Mutating a minibinder against a bacterial biotin attachment protein

The target is a bacterial biotin attachment protein: MAEFTMVLPQYGMGMQDGEIVRWLKQPGDAVEEGENLVEVEAAKTTVEVPSPVSGTLLRIIAGEGETIDVREPIAVIETG

The starting binder: SDAAFEEIFERLRERYLKFFEPEMLEEARREMRRVFDRVRGAEDLRDEEIRRAIYKAFFGNVLGYSEEQVEQLLANEGARRVLEIFEEVLRQ

Structure prediction before any mutation:
Amino acid sequence: MAEFTMVLPQYGMGMQDGEIVRWLKQPGDAVEEGENLVEVEAAKTTVEVPSPVSGTLLRIIAGEGETIDVREPIAVIETG
Amino acid sequence: SDAAFEEIFERLRERYLKFFEPEMLEEARREMRRVFDRVRGAEDLRDEEIRRAIYKAFFGNVLGYSEEQVEQLLANEGARRVLEIFEEVLRQ
Repeated sequence: MAEFTMVLPQYGMGMQDGEIVRWLKQPGDAVEEGENLVEVEAAKTTVEVPSPVSGTLLRIIAGEGETIDVREPIAVIETG
Repeated sequence: SDAAFEEIFERLRERYLKFFEPEMLEEARREMRRVFDRVRGAEDLRDEEIRRAIYKAFFGNVLGYSEEQVEQLLANEGARRVLEIFEEVLRQ
């Protein structure tokens, strides 16, 4: 079993951060590669962030309402 | 071939890059094309250095993961969809 730290991708050249709107999965849930895990508001757009890996959502780092810089940690997924 | 690359990239875009703005998508396309040009067919995906190059391009350069994280994904059976997309298209 290994832990993988998921980050917030940069969706636009001017994007510096995003606000967590809603987690679509909760700790303990199984997740699949490419499955959207969280809705994030960046600038005027809501985007959905997919998991890079299959596994179990272990914990949420960036809670709903938090603003997180691009490429910073938002969740940990247990793999393996 | 150009057609194979475009299909691979479209599948990656739909699954992982859906909300990337056009300029970011063009950068991602350039990164993935560079690595695709090293892949002559599905058999090349058995080569660890080819797989590493694909993961470094996609998870590293496009999605922003560190080199250490890229190695974690490369070793992880739960992160194989990128290679499956390459293989499925290249075997057509």

All structures and outcomes here were computed, and none was measured in a lab.

The first variant paired G64I with A79Q. The binder's G64 grazed target R71, and its A79 lay lightly against target E33, P52 and V53. The predicted effect on binding was neutral, so the starting design remained the current lead. I64 rested on R71, and Q79 touched V53 and hydrogen bonded to the target's S54 backbone. Binder G78 lost its own bond to S54, so one bond may simply have replaced another.

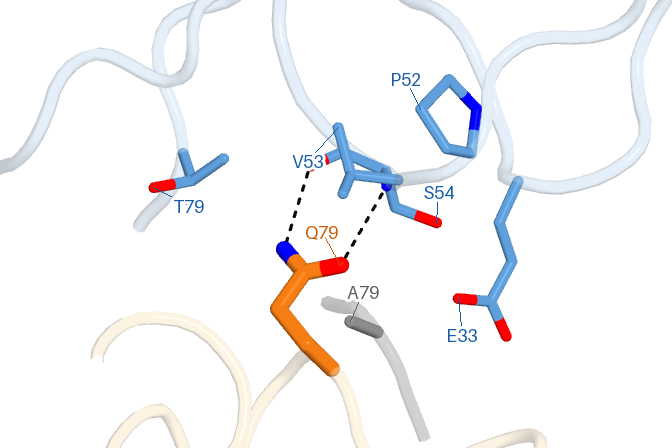
A79Q near target E33, P52, V53 and S54, with the old side chain gray, the new one orange and target residues blue. Throughout, dashed lines are the polar contacts of just the one model drawn; the description keeps to bonds found in a majority of the models.

Next came F20Y and L73I. F20 sat against target P9 and Y11, and L73 against F4 and V53. The predicted binding outlook was strongly negative. Y20 kept only Y11, I73 kept both partners, and the G78 bond to S54 disappeared. The added hydroxyl or isoleucine's branching near the backbone may have disturbed a close fit.

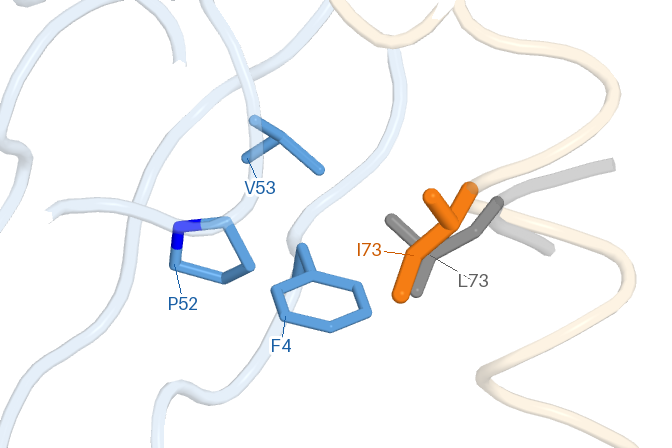
L73I beside target F4, P52 and V53.

E23H and L73E changed a residue touching target M13 and the leucine on F4 and V53. The computed verdict was a loss. H23 still touched M13, but E73 lost V53, and binder Y65 lost target P52. A carboxylate probably suited this hydrophobic patch poorly, though H23 may have contributed.

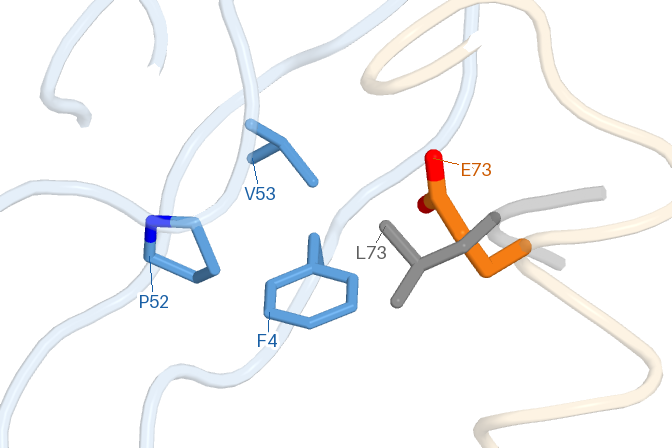
L73E beside target F4, P52 and V53.

N76D and E77P altered a binder loop where N76 touched and hydrogen bonded to target T79, while E77 had no lasting contact. This variant was predicted to bind more strongly and became the current lead. The contacts were unchanged, so they offered no explanation. Aspartate may accept the hydrogen bond better, or proline may stiffen the loop.

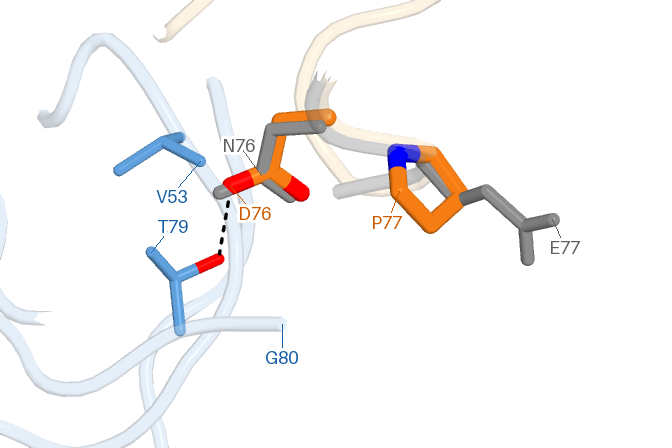
N76D and E77P near target V53, T79 and G80.

G64Q and Y65W followed. G64 skimmed target R71, while Y65 nestled against F4, M6, V7 and P52 and hydrogen bonded to the V7 backbone. The prediction was a large loss in affinity relative to the current lead. Q64 formed bonds to target Q10 and R71. W65 kept the tyrosine's neighbors but lost the V7 bond, which may have mattered more than those additions.

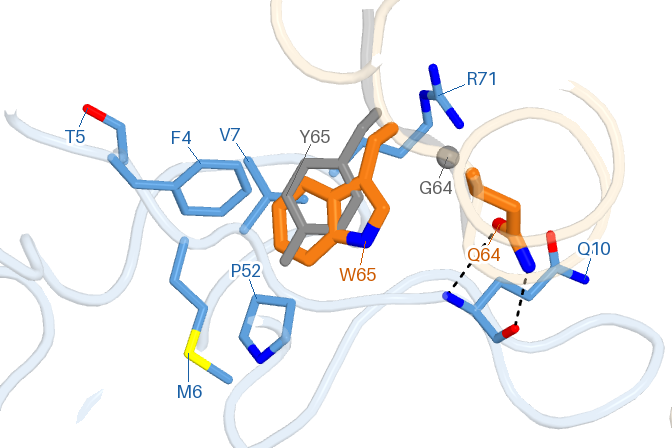
Y65W and G64Q among target F4, M6, V7, Q10, P52 and R71.

Q69V and D76I replaced two polar residues. Q69 touched target F4 and bonded to the T5 backbone, and D76 bonded to T79. One would expect this variant to bind far more weakly than the current lead. V69 kept F4, and I76 reached F4, V53 and T79, but both hydrogen bonds vanished, along with those from binder Y65 and Q72 to the same target strand. Hydrophobic contact apparently could not replace them.

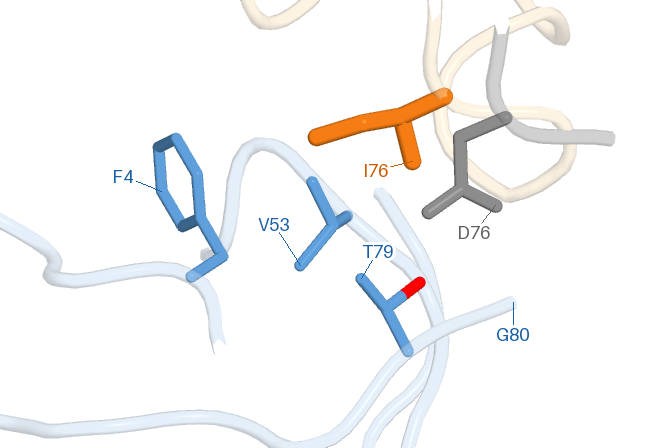
D76I near target F4, V53, T79 and G80.

Y65F and Q72N removed the hydroxyl from the tyrosine bonded to target V7 and shortened a glutamine that touched F4 and bonded to the E3 backbone. The modelled effect on binding was a large reduction. F65 kept its neighbors without the V7 bond, and N72 lost steady contact altogether. As with W65, the missing hydroxyl was a plausible cause, but neither variant isolated it.

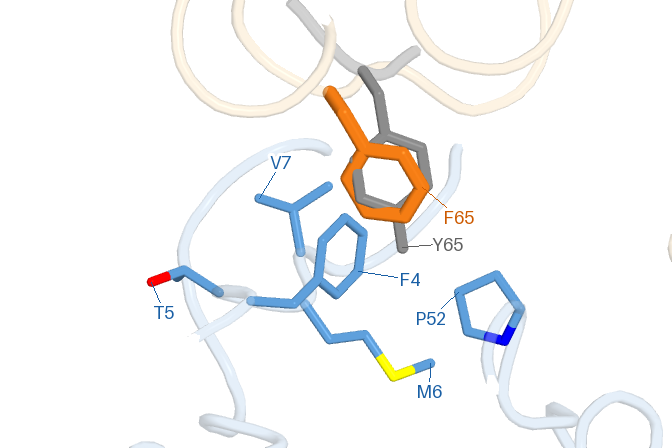
Y65F beside target F4, T5, M6, V7 and P52.

E21L came with Q72Y. E21 touched target Y11 and G12 and shared a backbone hydrogen bond with Y11, while Q72 engaged E3 and F4. The computed outlook was neutral, and the current lead stayed. L21 kept the backbone bond, which needs no particular side chain. Y72 gave up E3 but touched F4 and bonded to T79, perhaps an even trade.

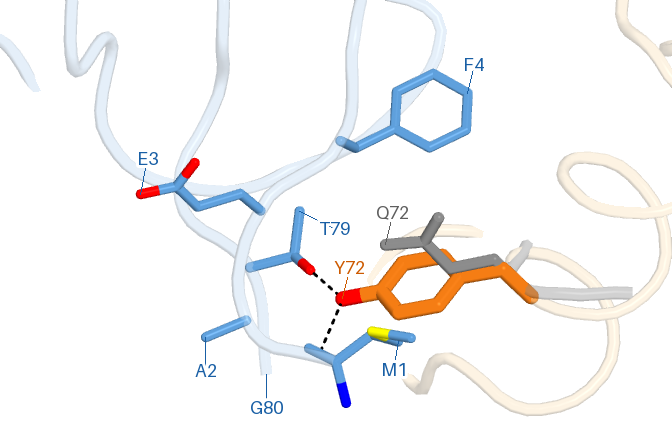
Q72Y near target E3, F4 and T79.

Y16F and F59Y removed one hydroxyl and added another. Y16 bonded to target E33 and touched G34, and F59 rested on P52. The predicted verdict was a gain, making this the current lead. F16 lay against E33 and G34, while Y59 only brushed E33 and P52. Farther away, binder D76 gained a bond to the target's G80 backbone and P77 touched G80. A subtle shift in the binder's seating may have helped.

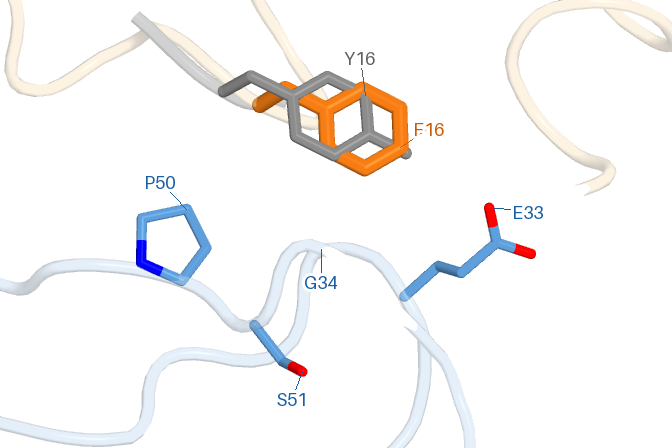
Y16F near target E33, G34, P50 and S51.

E48P and A75R changed two binder helix residues with no persistent target contact. Binding was predicted to be on par with the current lead, which was kept. Neither new residue engaged the target, which probably explained the tolerance.

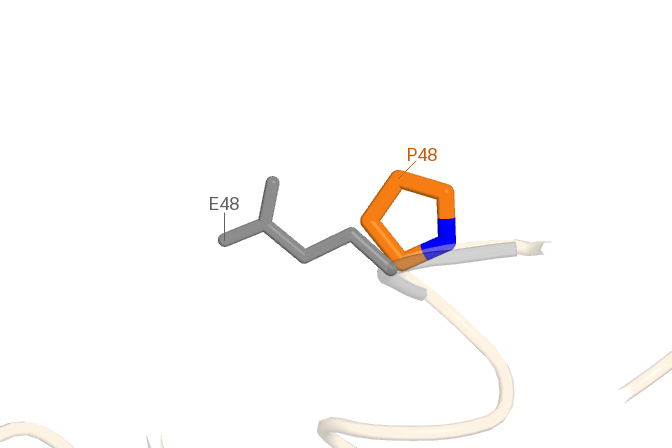
E48P, with no target residue close enough to draw.

F16Y and D76N restored two original residues. F16 touched target E33 and G34, and D76 bonded to T79 and G80. A loss in affinity was predicted. Y16 regained its E33 bond, but N76 kept only the bond to T79, and binder L73 lost target V53. The reduced contact around position 76 seemed the likelier cause.

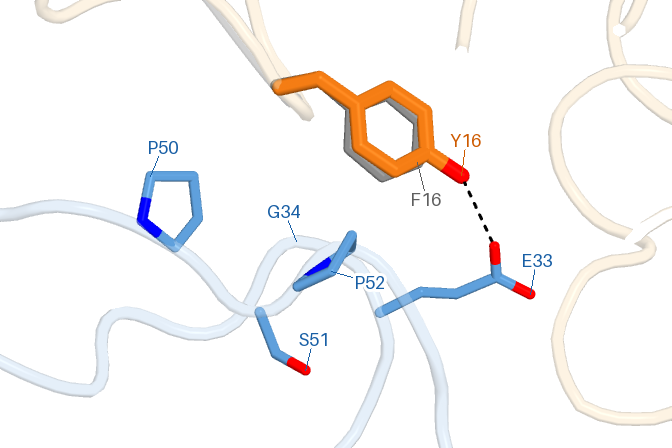
F16Y near target E33, G34, P50 and P52.

G64L and Q69F replaced the glycine near target R71 and the glutamine bonded to the T5 backbone. One would expect weaker binding than with the current lead. L64 leaned on R71 and F69 on F4 and T5, but the T5 bond was gone and binder Y65 lost P52. As with V69, a nonpolar side chain could not satisfy the strand's backbone, a likely cost.

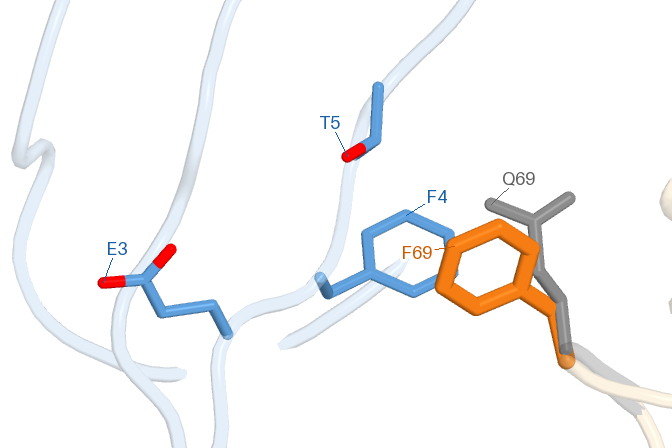
Q69F beside target E3, F4 and T5.

E23M and G78I changed the residue on target M13 and the glycine sharing a backbone bond with S54. The predicted effect was a reduction in binding. M23 still touched M13. I78 lost the S54 bond and met G80, which binder P77 no longer touched. The loop may need glycine's flexibility to reach S54, although M23 was not tested separately.

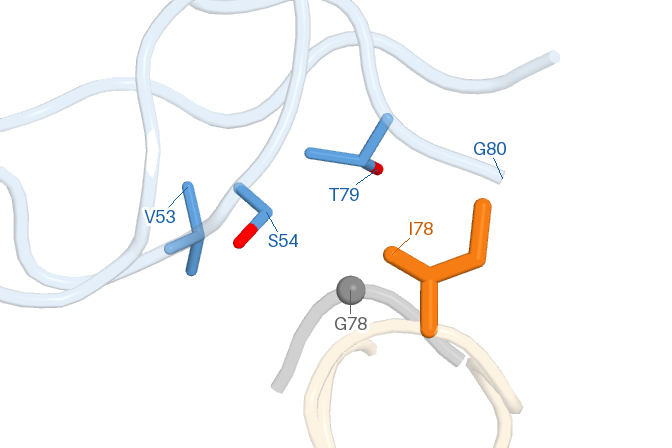
G78I near target V53, S54, T79 and G80.

F16Y was tried again, with M24I. F16 touched target E33 and G34, and M24 spanned Q10, Y11, G12 and M13. The modelled outlook was neutral, leaving the current lead in place. Y16 bonded to E33, and I24 lost only Q10. Tyrosine thus seemed acceptable at 16, pointing to D76N as the cause of the earlier predicted loss.

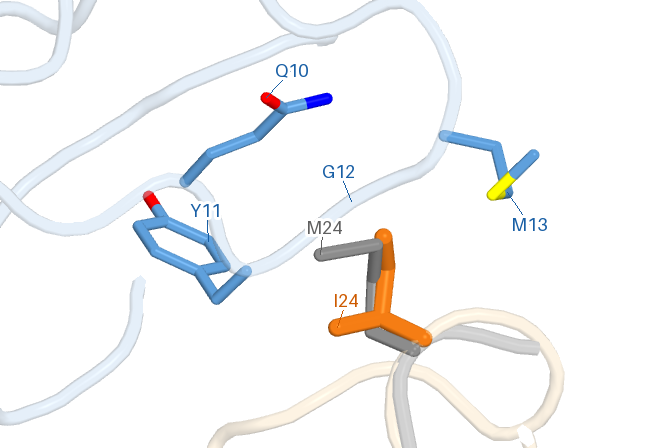
M24I beside target Q10, Y11, G12 and M13.

E21V and D76E altered the residue backbone-bonded to target Y11 and the aspartate bonded to T79 and G80. The computed verdict was neutral, and neither was carried forward. V21 kept the backbone bond, as L21 had. E76 kept both of its bonds and added contact with V53, suggesting that either acidic side chain could serve.

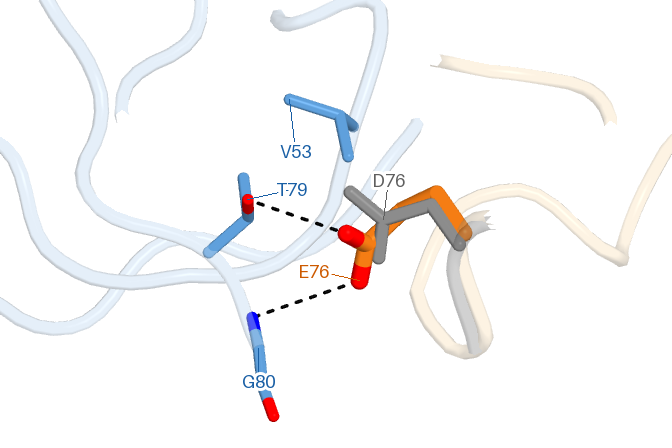
D76E near target V53, T79 and G80.

V62I was paired with A75R, both at helix positions without sustained target contact. This variant was predicted to bind more strongly and became the current lead. Neither new residue engaged the target. Binder Y59 bonded to the P52 backbone, but it had also done so in variants that did not improve, so the contacts left the result unexplained. Since A75R had appeared in a neutral pair, I62 was the likelier contributor, perhaps through packing within the binder.

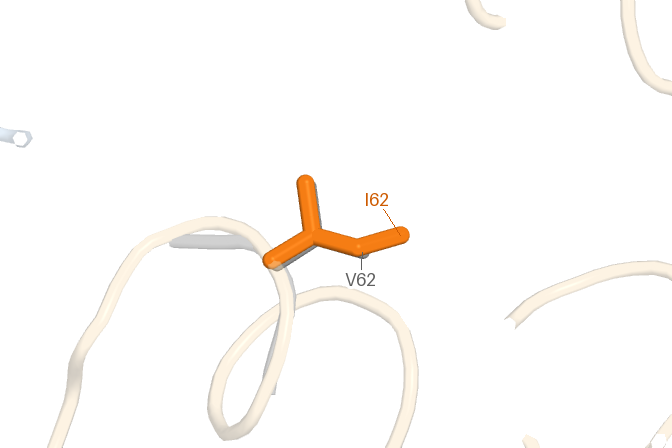
V62I, with no target residue near enough to show.

That variant was the best overall, carrying Y16F, F59Y, V62I, A75R, N76D and E77P. It had a confidently modelled interface and was predicted to bind far better than the start: SDAAFEEIFERLRERFLKFFEPEMLEEARREMRRVFDRVRGAEDLRDEEIRRAIYKAFYGNILGYSEEQVEQLLRDPGARRVLEIFEEVLRQ

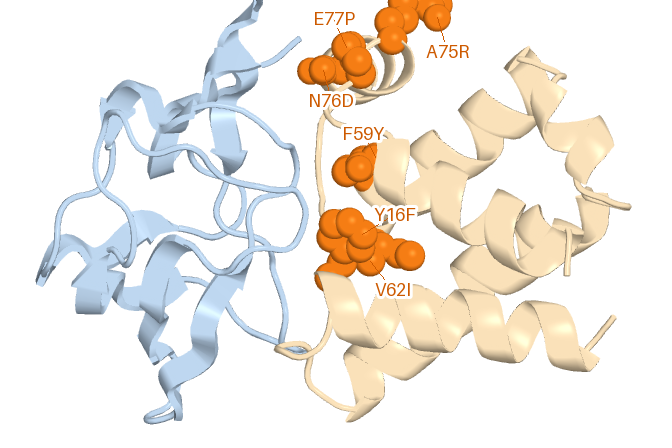
The final complex, with the target pale blue, the binder pale orange and side chains that differ from the start as orange spheres.

For this target, the predictions favor covering the hydrophobic patch of F4, M6, P52 and V53 while hydrogen bonding to the neighboring strand's backbone. Binder L73 supplies nonpolar bulk, and Y65, Q69 and Q72 bond to target V7, T5 and E3. They also favor an acidic residue at binder position 76, facing target T79 and G80, followed by proline and a glycine that reaches S54. Binder F19, F20 and M24 cover the target's P9 to M13 loop, with aromatic residues at 16 near target E33 and at 59 near P52. Position 21 bonds through its backbone and tolerates different side chains.

Because mutations came in pairs, individual blame is uncertain. Still, the predictions argue against replacing Y65 or L73, shortening Q72, adding a hydroxyl at 20, or trading the hydrogen bonds at 69, 76 and 78 for hydrophobic bulk.